# Editing a nanobody against a fructose phosphotransferase

The target is protein-N(pi)-phosphohistidine--D-fructose phosphotransferase.

Target sequence: MNSSLPLNNLEYMMNIVGITACTAGIAHTYIAKEKLIQAALSLGHSIKVETQGSIGVDDKLSPEDIANADIVILATDIGIGGLERFKNKHVVEVPIATVVKSPKSLIQKIQEKMQK

Starting nanobody, numbered sequentially along the chain: QVQLQESGGGLVAAGGSLRLSCAASGNIDGISATGWYRQAPGKERELVASISLSGSTYYADSVKGRFTISRDNAKNTVYLAMASLKPEDTAVYYCAADVWDDGGVTFWLQGNFEYWGQGTQVTVSS

Folding the sequences together gives this model.
């Protein structure tokens, strides 16, 4: 019997893509990426996260990654490039500090909002 | 608990200008993402313009270059400046917004906004 609230989401996996970007330095961007990935995986979702910074773009999202995504999470404190590729997607924009502080709660709220 | 109130609609001649306002009130700590939608008779509601918490903007192709969205966070108010108005812009215009709270989720594009205003009529005569 999978009637508990956490197990109600086991059959409703999300494909998540994310972008992290920060002016404060590359380490803050990668901390947010790591926290977001670990939280998404712990909740049973798939996730890929691109980072954007002064040294360029790491782990750039492919067109296939974007096409398969249910939700886009922009964890950014700065303007980022390439947003036109998400114009037909559900996009959540949050401060990078929110991801660092409360990544599981963020993803759970996104899932609730997607289910209406 | 949160109310959105549109104002600034009305009747205007083609080529004219209007400025819509959307004031948020109630138990709010701030507006995170917000947008303007419109619905013409017999048509689906469509996103016209949106502005994110960081200030990034989106405009529908049909209004790009003619409409400008802006926000005044101190007043919890969002504006839509409409210029070079056409009869095709005739619609009920709705303000929509998400508010940030502990653990809240915001949407920016194709958003499922939590709060909606009652709408304001814009009629553009030819």
């Amino acid at each position: 019997m999978n009637s508990s609230l956490p197990l109600n989401n086991l059959e409703y996996m999300m494909n998540i893509v994310g972008i992290t970007a920060c002016t404060a330095g590359i380490a803050h961007t990668y901390i947010a990426k790591e926290k977001l990935i670990q939280a998404a995986l712990s909740l049973g979702h798939s996730i890929k996260v691109e980072t954007q910074g002064s040294i360029g773009v790491d782990d750039k999202l492919s067109p296939e990654d974007i096409a398969n995504a249910d939700i886009v999470i922009l964890a950014t404190d700065i303007g980022i490039g390439g947003l036109e590729r998400f114009k037909n997607k559900h996009v959540v924009e949050v401060p990078i500090a929110t991801v660092v502080k409360s990544p599981k709660s963020l993803i759970q709220k996104i899932q609730e909002k997607m289910q209406k | 608990q949160v109310q959105l109130q549109e104002s600034g609609g009305g009747l205007v001649a083609a080529g004219g200008s209007l400025r819509l306002s959307c004031a948020a009130s109630g138990n709010i700590d701030g507006i995170s993402a917000t947008g303007w939608y419109r619905q013409a008779p017999g048509k689906e509601r469509e996103l016209v313009a949106s502005i994110s918490l960081s200030g990034s903007t989106y405009y529908a192709d049909s209004v790009k270059g003619r409409f400008t969205i802006s926000r005044d966070n101190a007043k919890n108010t969002v504006y839509l400046a409409m210029a070079s108005l056409k009869p095709e812009d005739t619609a009920v215009y709705y303000c929509a917004a998400d508010v940030w709270d502990d653990g809240g989720v915001t949407f920016w594009l194709q958003g499922n906004f939590e709060y909606w205003g009652q709408g304001t009529q814009v009629t553009v005569s030819s």

All structures and changes in binding here are computed predictions, with no measurement to confirm them.

## Step 1: Phe107→Asp

Phe107, in the binder's CDR3 loop, rests against the target's Ile71, Val92 and Lys113. What happens when it becomes aspartate?

The variant is expected to be a weaker binder, so the starting design remains the incumbent, the best design so far. No reliable pose emerges. A short, charged side chain is probably a poor match for this largely nonpolar patch, even with a lysine nearby.

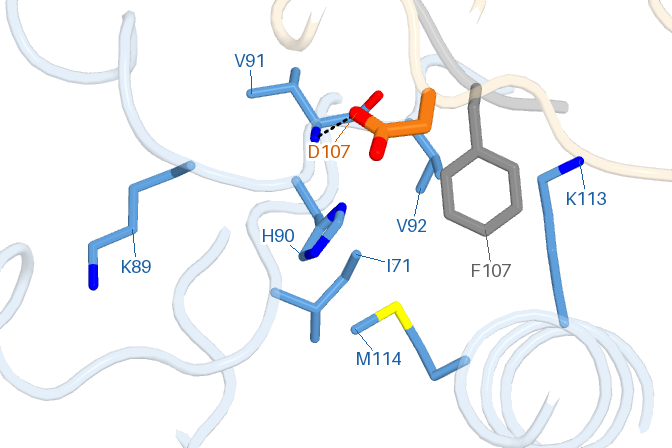
Phe107→Asp, with the old side chain in gray, the new one in orange and target residues, including Ile71, Val92 and Lys113, in blue. Each close-up shows one of several predicted models, with close polar atoms joined by dashes; the discussion ignores those that don't recur across predictions.

## Step 2: Ser52→Arg

Ser52 in CDR2 hydrogen-bonds to the target's Glu93. How does arginine fare in its place?

This design is also expected to be a weaker binder, and serine stays. Its position on the target is uncertain. Arginine could pair with glutamate in principle, but may be too long for a gap that serine already spans.

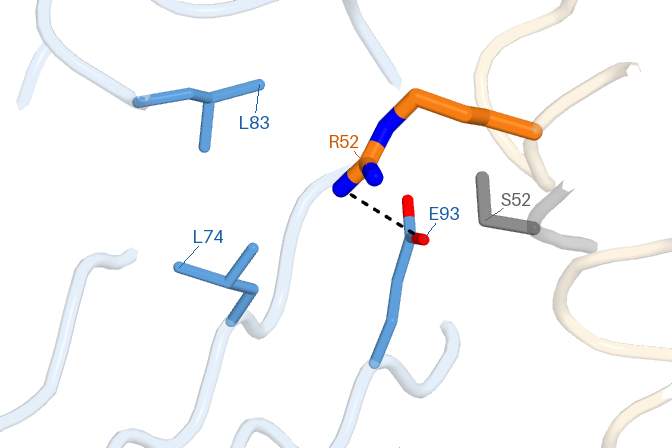
Ser52→Arg beside the target's Leu74, Leu83 and Glu93.

## Step 3: Gln110→Glu

Gln110 in CDR3 lies against the target's Lys89 and His90, and its backbone hydrogen-bonds to that histidine. What does a negative charge do here?

The result is expected to be a comparable binder, and the incumbent stands. Glu110 retains only the packing against His90. That the other contacts go at no clear cost suggests they contribute little in this pose.

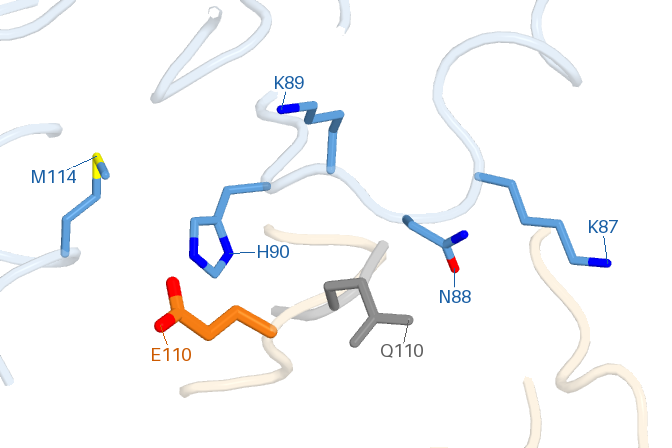
Gln110→Glu with the target's Asn88, Lys89 and His90.

## Step 4: Ser54→Arg, Val105→Ile, Thr106→Arg and Trp108→Tyr

Ser54 in CDR2 hydrogen-bonds to the target's Glu93. In CDR3, Val105 touches the target's Lys109, Thr106 hydrogen-bonds to the backbone of Glu93, and Trp108 covers Leu74 and Val91 while pairing backbones with the latter. What comes of changing all four?

Together they are expected to make a stronger binder, which becomes the incumbent. The pose shifts. Arg54 lies against the target's Glu93, Ile105 meets Val94 and Leu106, and Arg106 forms a backbone-to-backbone hydrogen bond with Glu93. Tyr108 keeps the backbone bond to Val91 and packs against Val91 and Glu93.

Elsewhere, the binder's Ser56 gains a hydrogen bond to the backbone of the target's Ile80 and touches Ile80 and Leu83. The binder gives up Asp98's salt bridge to Lys113, Leu109's contact with Val91 and Gln110's backbone bond to His90. CDR3 may now fit better along the target's strand, but no single edit can take the credit.

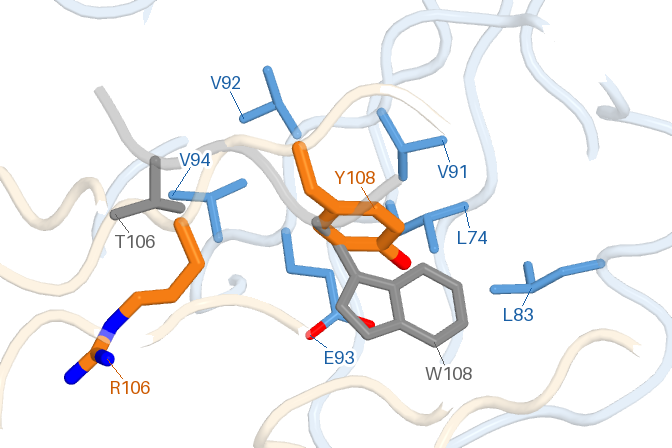
Trp108→Tyr and Thr106→Arg along the target's Val91, Val92, Glu93 and Val94.

## Step 5: Asp102→Glu

Asp102 in CDR3 sits against the target's Lys109 and forms a salt bridge with it. Does it matter if the acid grows by one carbon?

It does: the variant is expected to be a much weaker binder and is dropped. It cannot be placed with confidence. Since the charge is unchanged, the likely issue is geometry, either of the salt bridge or of the loop.

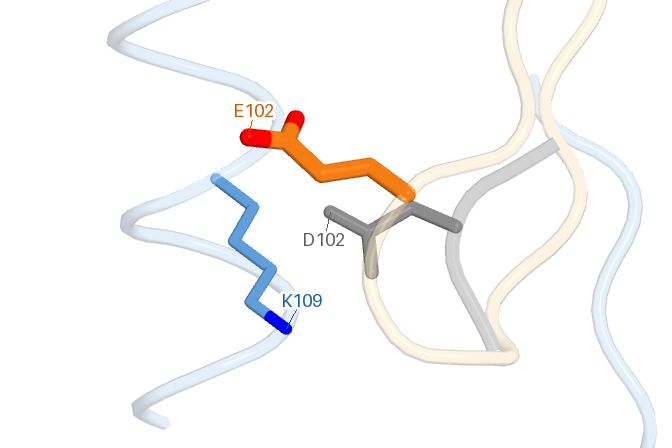
Asp102→Glu next to the target's Lys109.

## Step 6: Gln110→Asn

In the incumbent, the binder's Gln110 pairs its backbone with those of the target's Asn88 and Lys89. What is the effect of a shorter amide?

A far weaker binder is expected, so glutamine remains. There is no dependable pose to inspect. Asparagine has less reach and different backbone preferences, and either could unsettle this end of the loop.

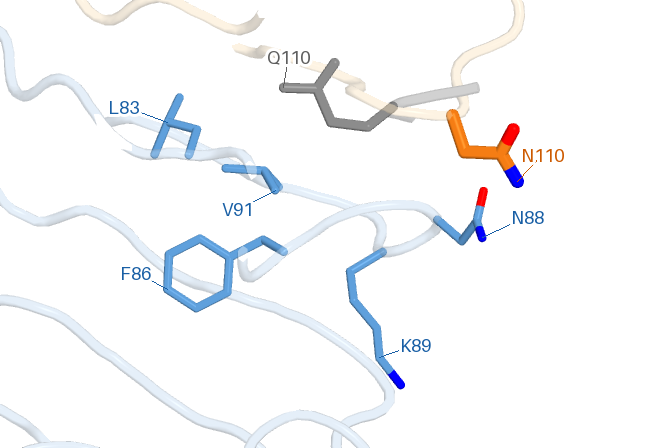
Gln110→Asn near the target's Phe86, Asn88 and Lys89.

## Step 7: Tyr108→Leu

The binder's Tyr108 lies over the target's Val91 and Glu93, with a backbone bond to Val91. How does leucine compare?

The leucine version is expected to be a much weaker binder and is set aside. Its contacts are unresolved, but a short, branched side chain probably cannot cover the strand as a flat ring does.

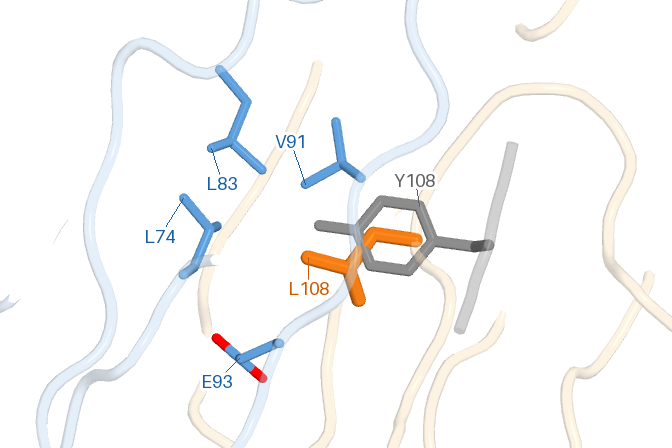
Tyr108→Leu among the target's Leu74, Leu83, Val91 and Glu93.

## Step 8: Ser56→Asn, Phe107→Arg, Gln110→Arg and Asn112→Gly

The binder's Ser56 touches the target's Ile80 and Leu83 and hydrogen-bonds to Glu93 and the Ile80 backbone. Phe107 nestles among the target's His90, Val92, Ile110, Lys113 and Met114. Gln110 pairs with the backbone of Asn88 and Lys89, while Asn112 has no lasting contact. How do these edits play out together?

The combination is expected to be a far weaker binder, and none of it is kept. No convincing complex appears. Putting a charge into Phe107's mostly nonpolar site is one plausible cause, though the edits cannot be separated.

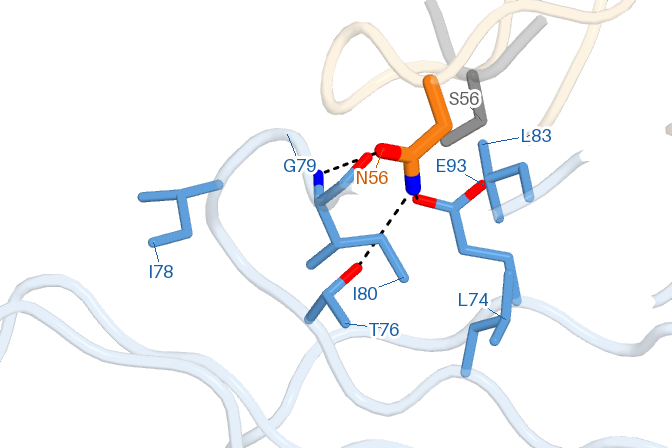
Ser56→Asn with the target's Ile80, Leu83 and Glu93.

## Step 9: Ser56→His, Ile105→Tyr, Arg106→Tyr and Gln110→Ser

The binder's Ser56 sits by the target's Ile80, Leu83 and Glu93, and Ile105 touches Val94 and Leu106. Arg106 pairs backbones with Glu93, as Gln110 does with Asn88 and Lys89. What do three rings and a serine bring?

They are expected to yield a much weaker binder, leaving the incumbent in place. The binding mode is unclear. The rings may crowd the interface, or serine may be too short at binder position 110.

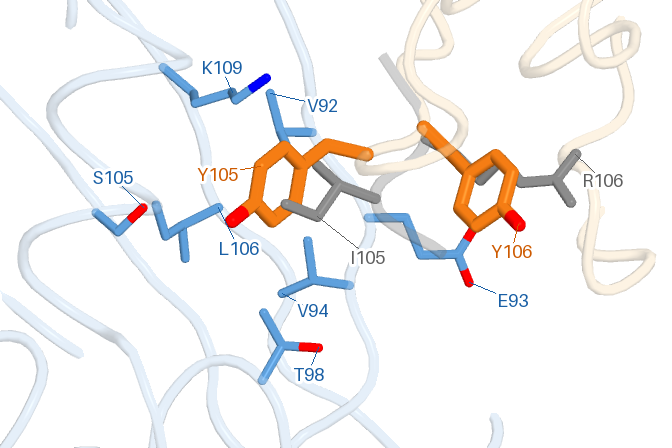
Ile105→Tyr and Arg106→Tyr by the target's Glu93, Val94 and Leu106.

## Step 10: Leu109→Pro

Leu109 in CDR3 leans on the target's Lys89 and His90. What if it becomes proline?

The design is expected to be a weaker binder, so leucine is retained. No trustworthy pose results. Proline restricts the backbone and lacks an amide hydrogen, which could distort a stretch where both neighbours pair with the target's backbone.

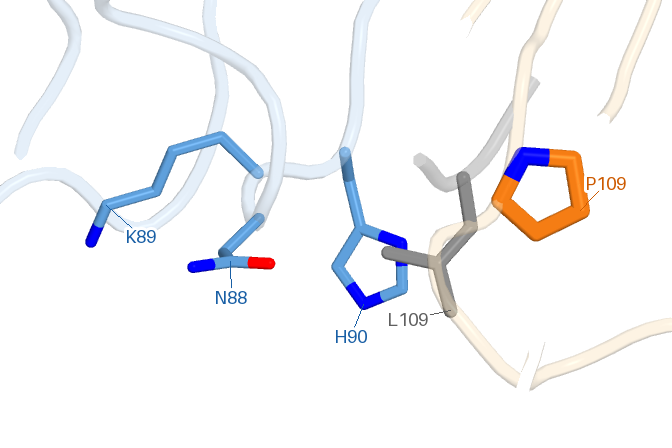
Leu109→Pro beside the target's Asn88, Lys89 and His90.

## Step 11: Ser56→Arg

The binder's Ser56 is tucked against the target's Ile80 and Leu83, hydrogen-bonding to Glu93 and the Ile80 backbone. How does arginine do here?

This edit alone is expected to make a far weaker binder and is discarded. The variant finds no well-defined position. The site probably has too little room for arginine, whatever attraction Glu93 offers.

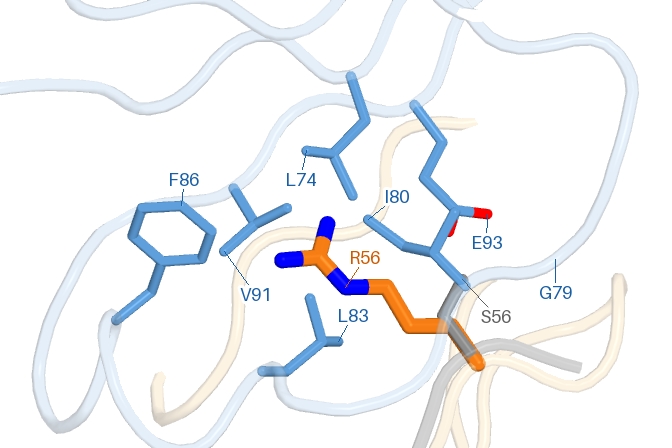
Ser56→Arg, overlaid on the incumbent's pose, with the target's Ile80, Leu83 and Glu93.

## Step 12: Ser56→Lys, Tyr59→Asn, Arg106→Tyr and Gly111→Ala

In CDR2, Ser56 contacts the target's Ile80, Leu83 and Glu93, and Tyr59's backbone hydrogen-bonds to Glu84. In CDR3, Arg106 pairs backbones with Glu93 and Gly111 just grazes Asn88. Where does this set lead?

A much weaker binder is expected, and the incumbent holds. The new contacts cannot be assigned reliably. Crowding by Lys56 would fit the other replacements of that serine, although the accompanying edits may contribute.

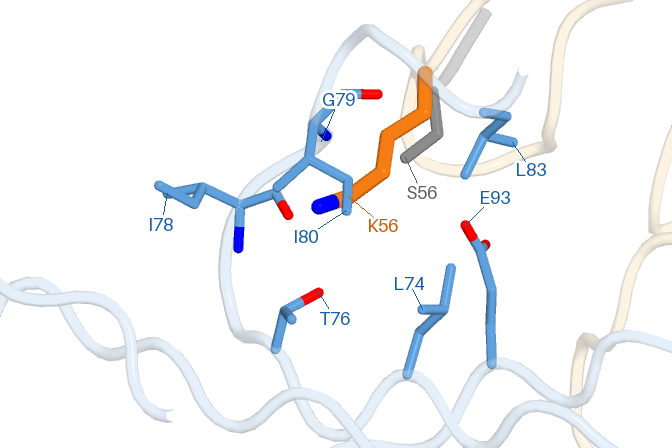
Ser56→Lys, overlaid on the incumbent's pose, near the target's Ile80, Leu83 and Glu93.

## Step 13: Tyr108→Met

The binder's Tyr108 packs against the target's Val91 and Glu93 and pairs backbones with Val91. What changes with a flexible methionine?

The variant is expected to be a weaker binder, so tyrosine stays. Met108 preserves those contacts and also reaches the target's Leu83. However, the binder loses Ser56's contact with Leu83, Asp102's salt bridge to Lys109 and Leu109's contact with Lys89. Methionine may adapt better than leucine, while the ring seems better at keeping the wider interface aligned.

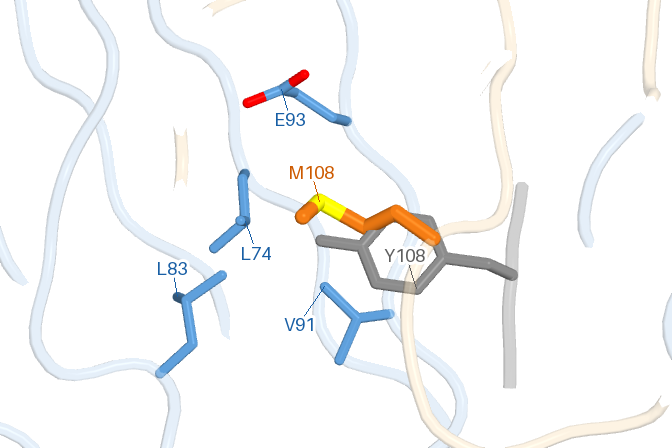
Tyr108→Met among the target's Leu74, Leu83, Val91 and Glu93.

## Step 14: Phe107→Met

The binder's Phe107 sits between His90 and Val92 on the target's strand and Ile110, Lys113 and Met114 on its helix. How does methionine fare at this position?

Here it is expected to give a stronger binder, and the edit is carried forward. Met107 touches Val92, Ile110 and Lys113, and the binder's Tyr108 gains contact with the target's Leu83. Unlike aspartate or arginine, methionine keeps the site nonpolar, and its flexibility may allow an easier fit than the ring despite a smaller footprint.

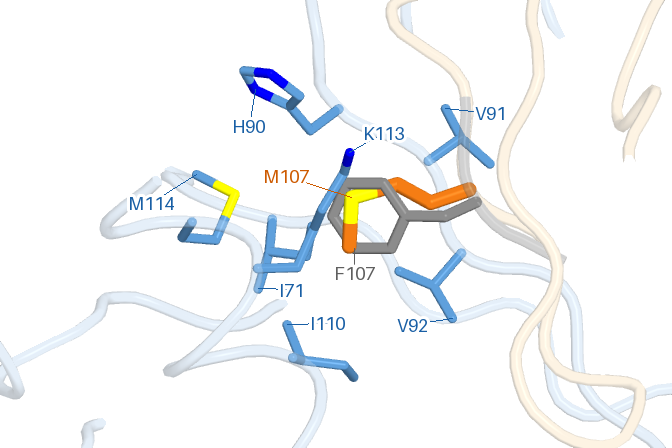
Phe107→Met with the target's His90, Val92, Ile110, Lys113 and Met114.

## Step 15: Gln110→Leu

The binder's Gln110 now rests on the target's Phe86 and Lys87, as well as pairing backbones with Asn88 and Lys89. What does a nonpolar side chain do?

The design is expected to be a stronger binder and takes over as incumbent. Leu110 keeps these contacts and adds the target's Leu83, which Tyr108 no longer touches. In this pose the site appears to reward nonpolar reach toward Leu83 and Phe86, which the short, polar asparagine would lack.

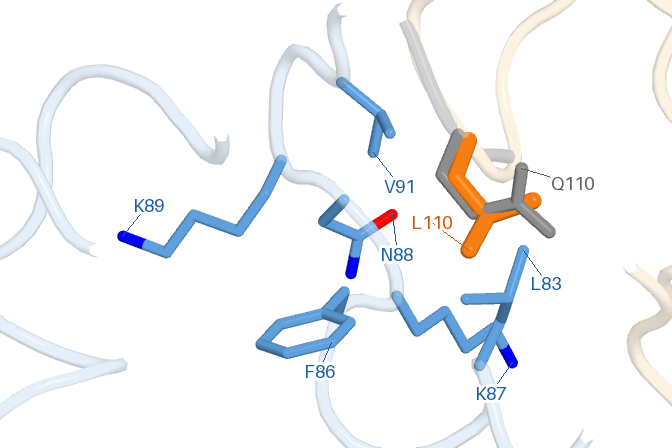
Gln110→Leu beside the target's Leu83, Phe86 and Lys87.

## Step 16: Asp101→Asn

Asp101 in CDR3 makes no consistent contact with the target. Does removing its charge make a difference?

The neutral version is expected to be a stronger binder and is adopted. Asn101 has no steady partner either. In this comparison, the binder's Met107 settles toward the target's Ile110 and away from His90 and Met114, but the contacts do not explain the gain.

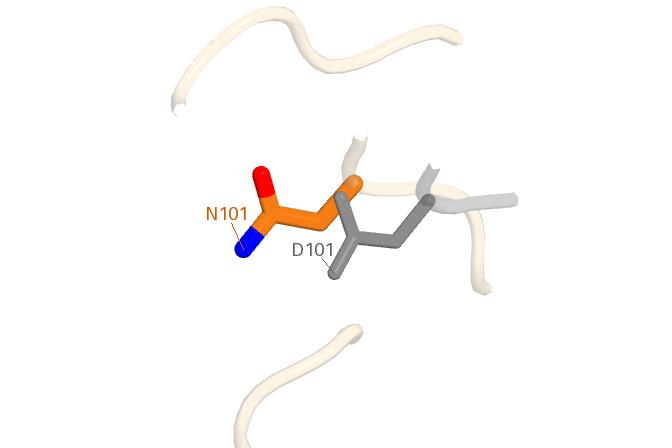
Asp101→Asn, with no target residue near enough to draw.

## Step 17: Trp100→Tyr

Trp100 in CDR3 lies against the target's Lys113. What happens with a smaller aromatic side chain?

The result is expected to be a much weaker binder, so tryptophan stays. The complex cannot be modelled with confidence. Tryptophan's broad ring system may be needed to cover the lysine or to support the loop.

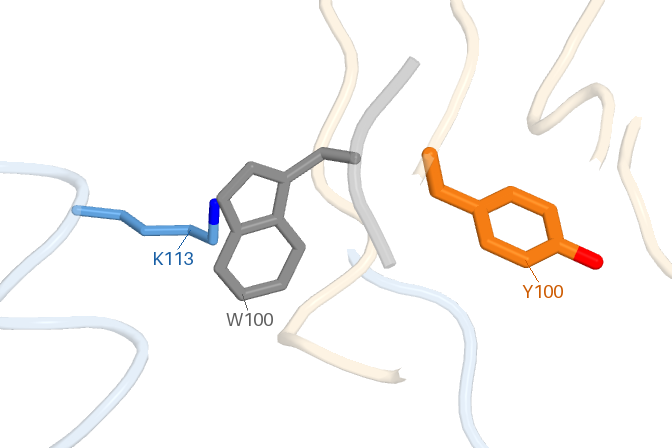
Trp100→Tyr next to the target's Lys113.

## The resulting design

The best design is the incumbent from step 16, carrying Ser54→Arg, Asp101→Asn, Val105→Ile, Thr106→Arg, Phe107→Met, Trp108→Tyr and Gln110→Leu. It is expected to be a far stronger binder than the start, and its interface is predicted with confidence.

Final sequence: QVQLQESGGGLVAAGGSLRLSCAASGNIDGISATGWYRQAPGKERELVASISLRGSTYYADSVKGRFTISRDNAKNTVYLAMASLKPEDTAVYYCAADVWNDGGIRMYLLGNFEYWGQGTQVTVSS

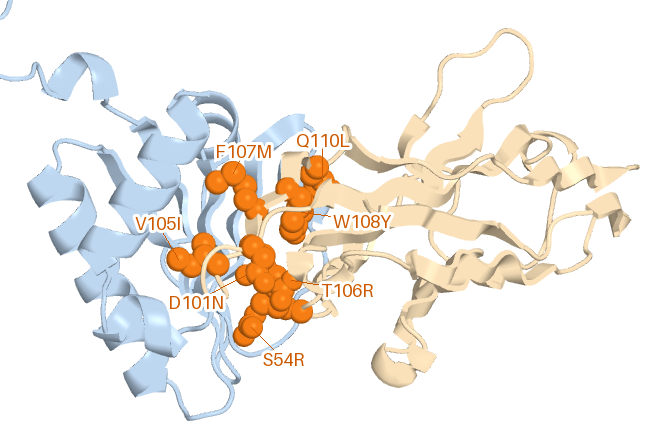
The final complex, with the target in pale blue, the binder in pale orange and side chains that differ from the start as orange spheres.

## What this target wants from a binder

The predictions favor a CDR3 that runs along the target from Asn88 to Glu93, held by backbone hydrogen bonds from binder positions 106, 108 and 110. Nonpolar side chains fill in around it: Met107 between the target's strand and helix, and Leu110 against its Leu83 and Phe86. Tyrosine is preferred to leucine or methionine at binder position 108. Ile105 ends up on the target's Thr98 and Leu106, though its own contribution is untested, as are those of Arg54 and Arg106. The binder's Trp100 and Asp102 engage the target's Lys113 and Lys109 respectively, and between them neutral Asn101 is favored over aspartate.

In CDR2, the models prefer small serines at positions 52 and 56, hydrogen-bonded to the target's Glu93 and Ile80 backbone respectively. The binder's Arg54 and Thr57 bond to the target's backbone around Gly79 and Ile80, while Tyr58, Tyr59 and the framework's Lys64 gather around the target's Glu84.

The predictions argue against bulk at binder positions 52 and 56, charge at 107, proline at 109 and a short polar residue at 110. They also caution against assuming that a similar side chain is a safe one: Asp102→Glu and Trp100→Tyr are each expected to weaken binding sharply.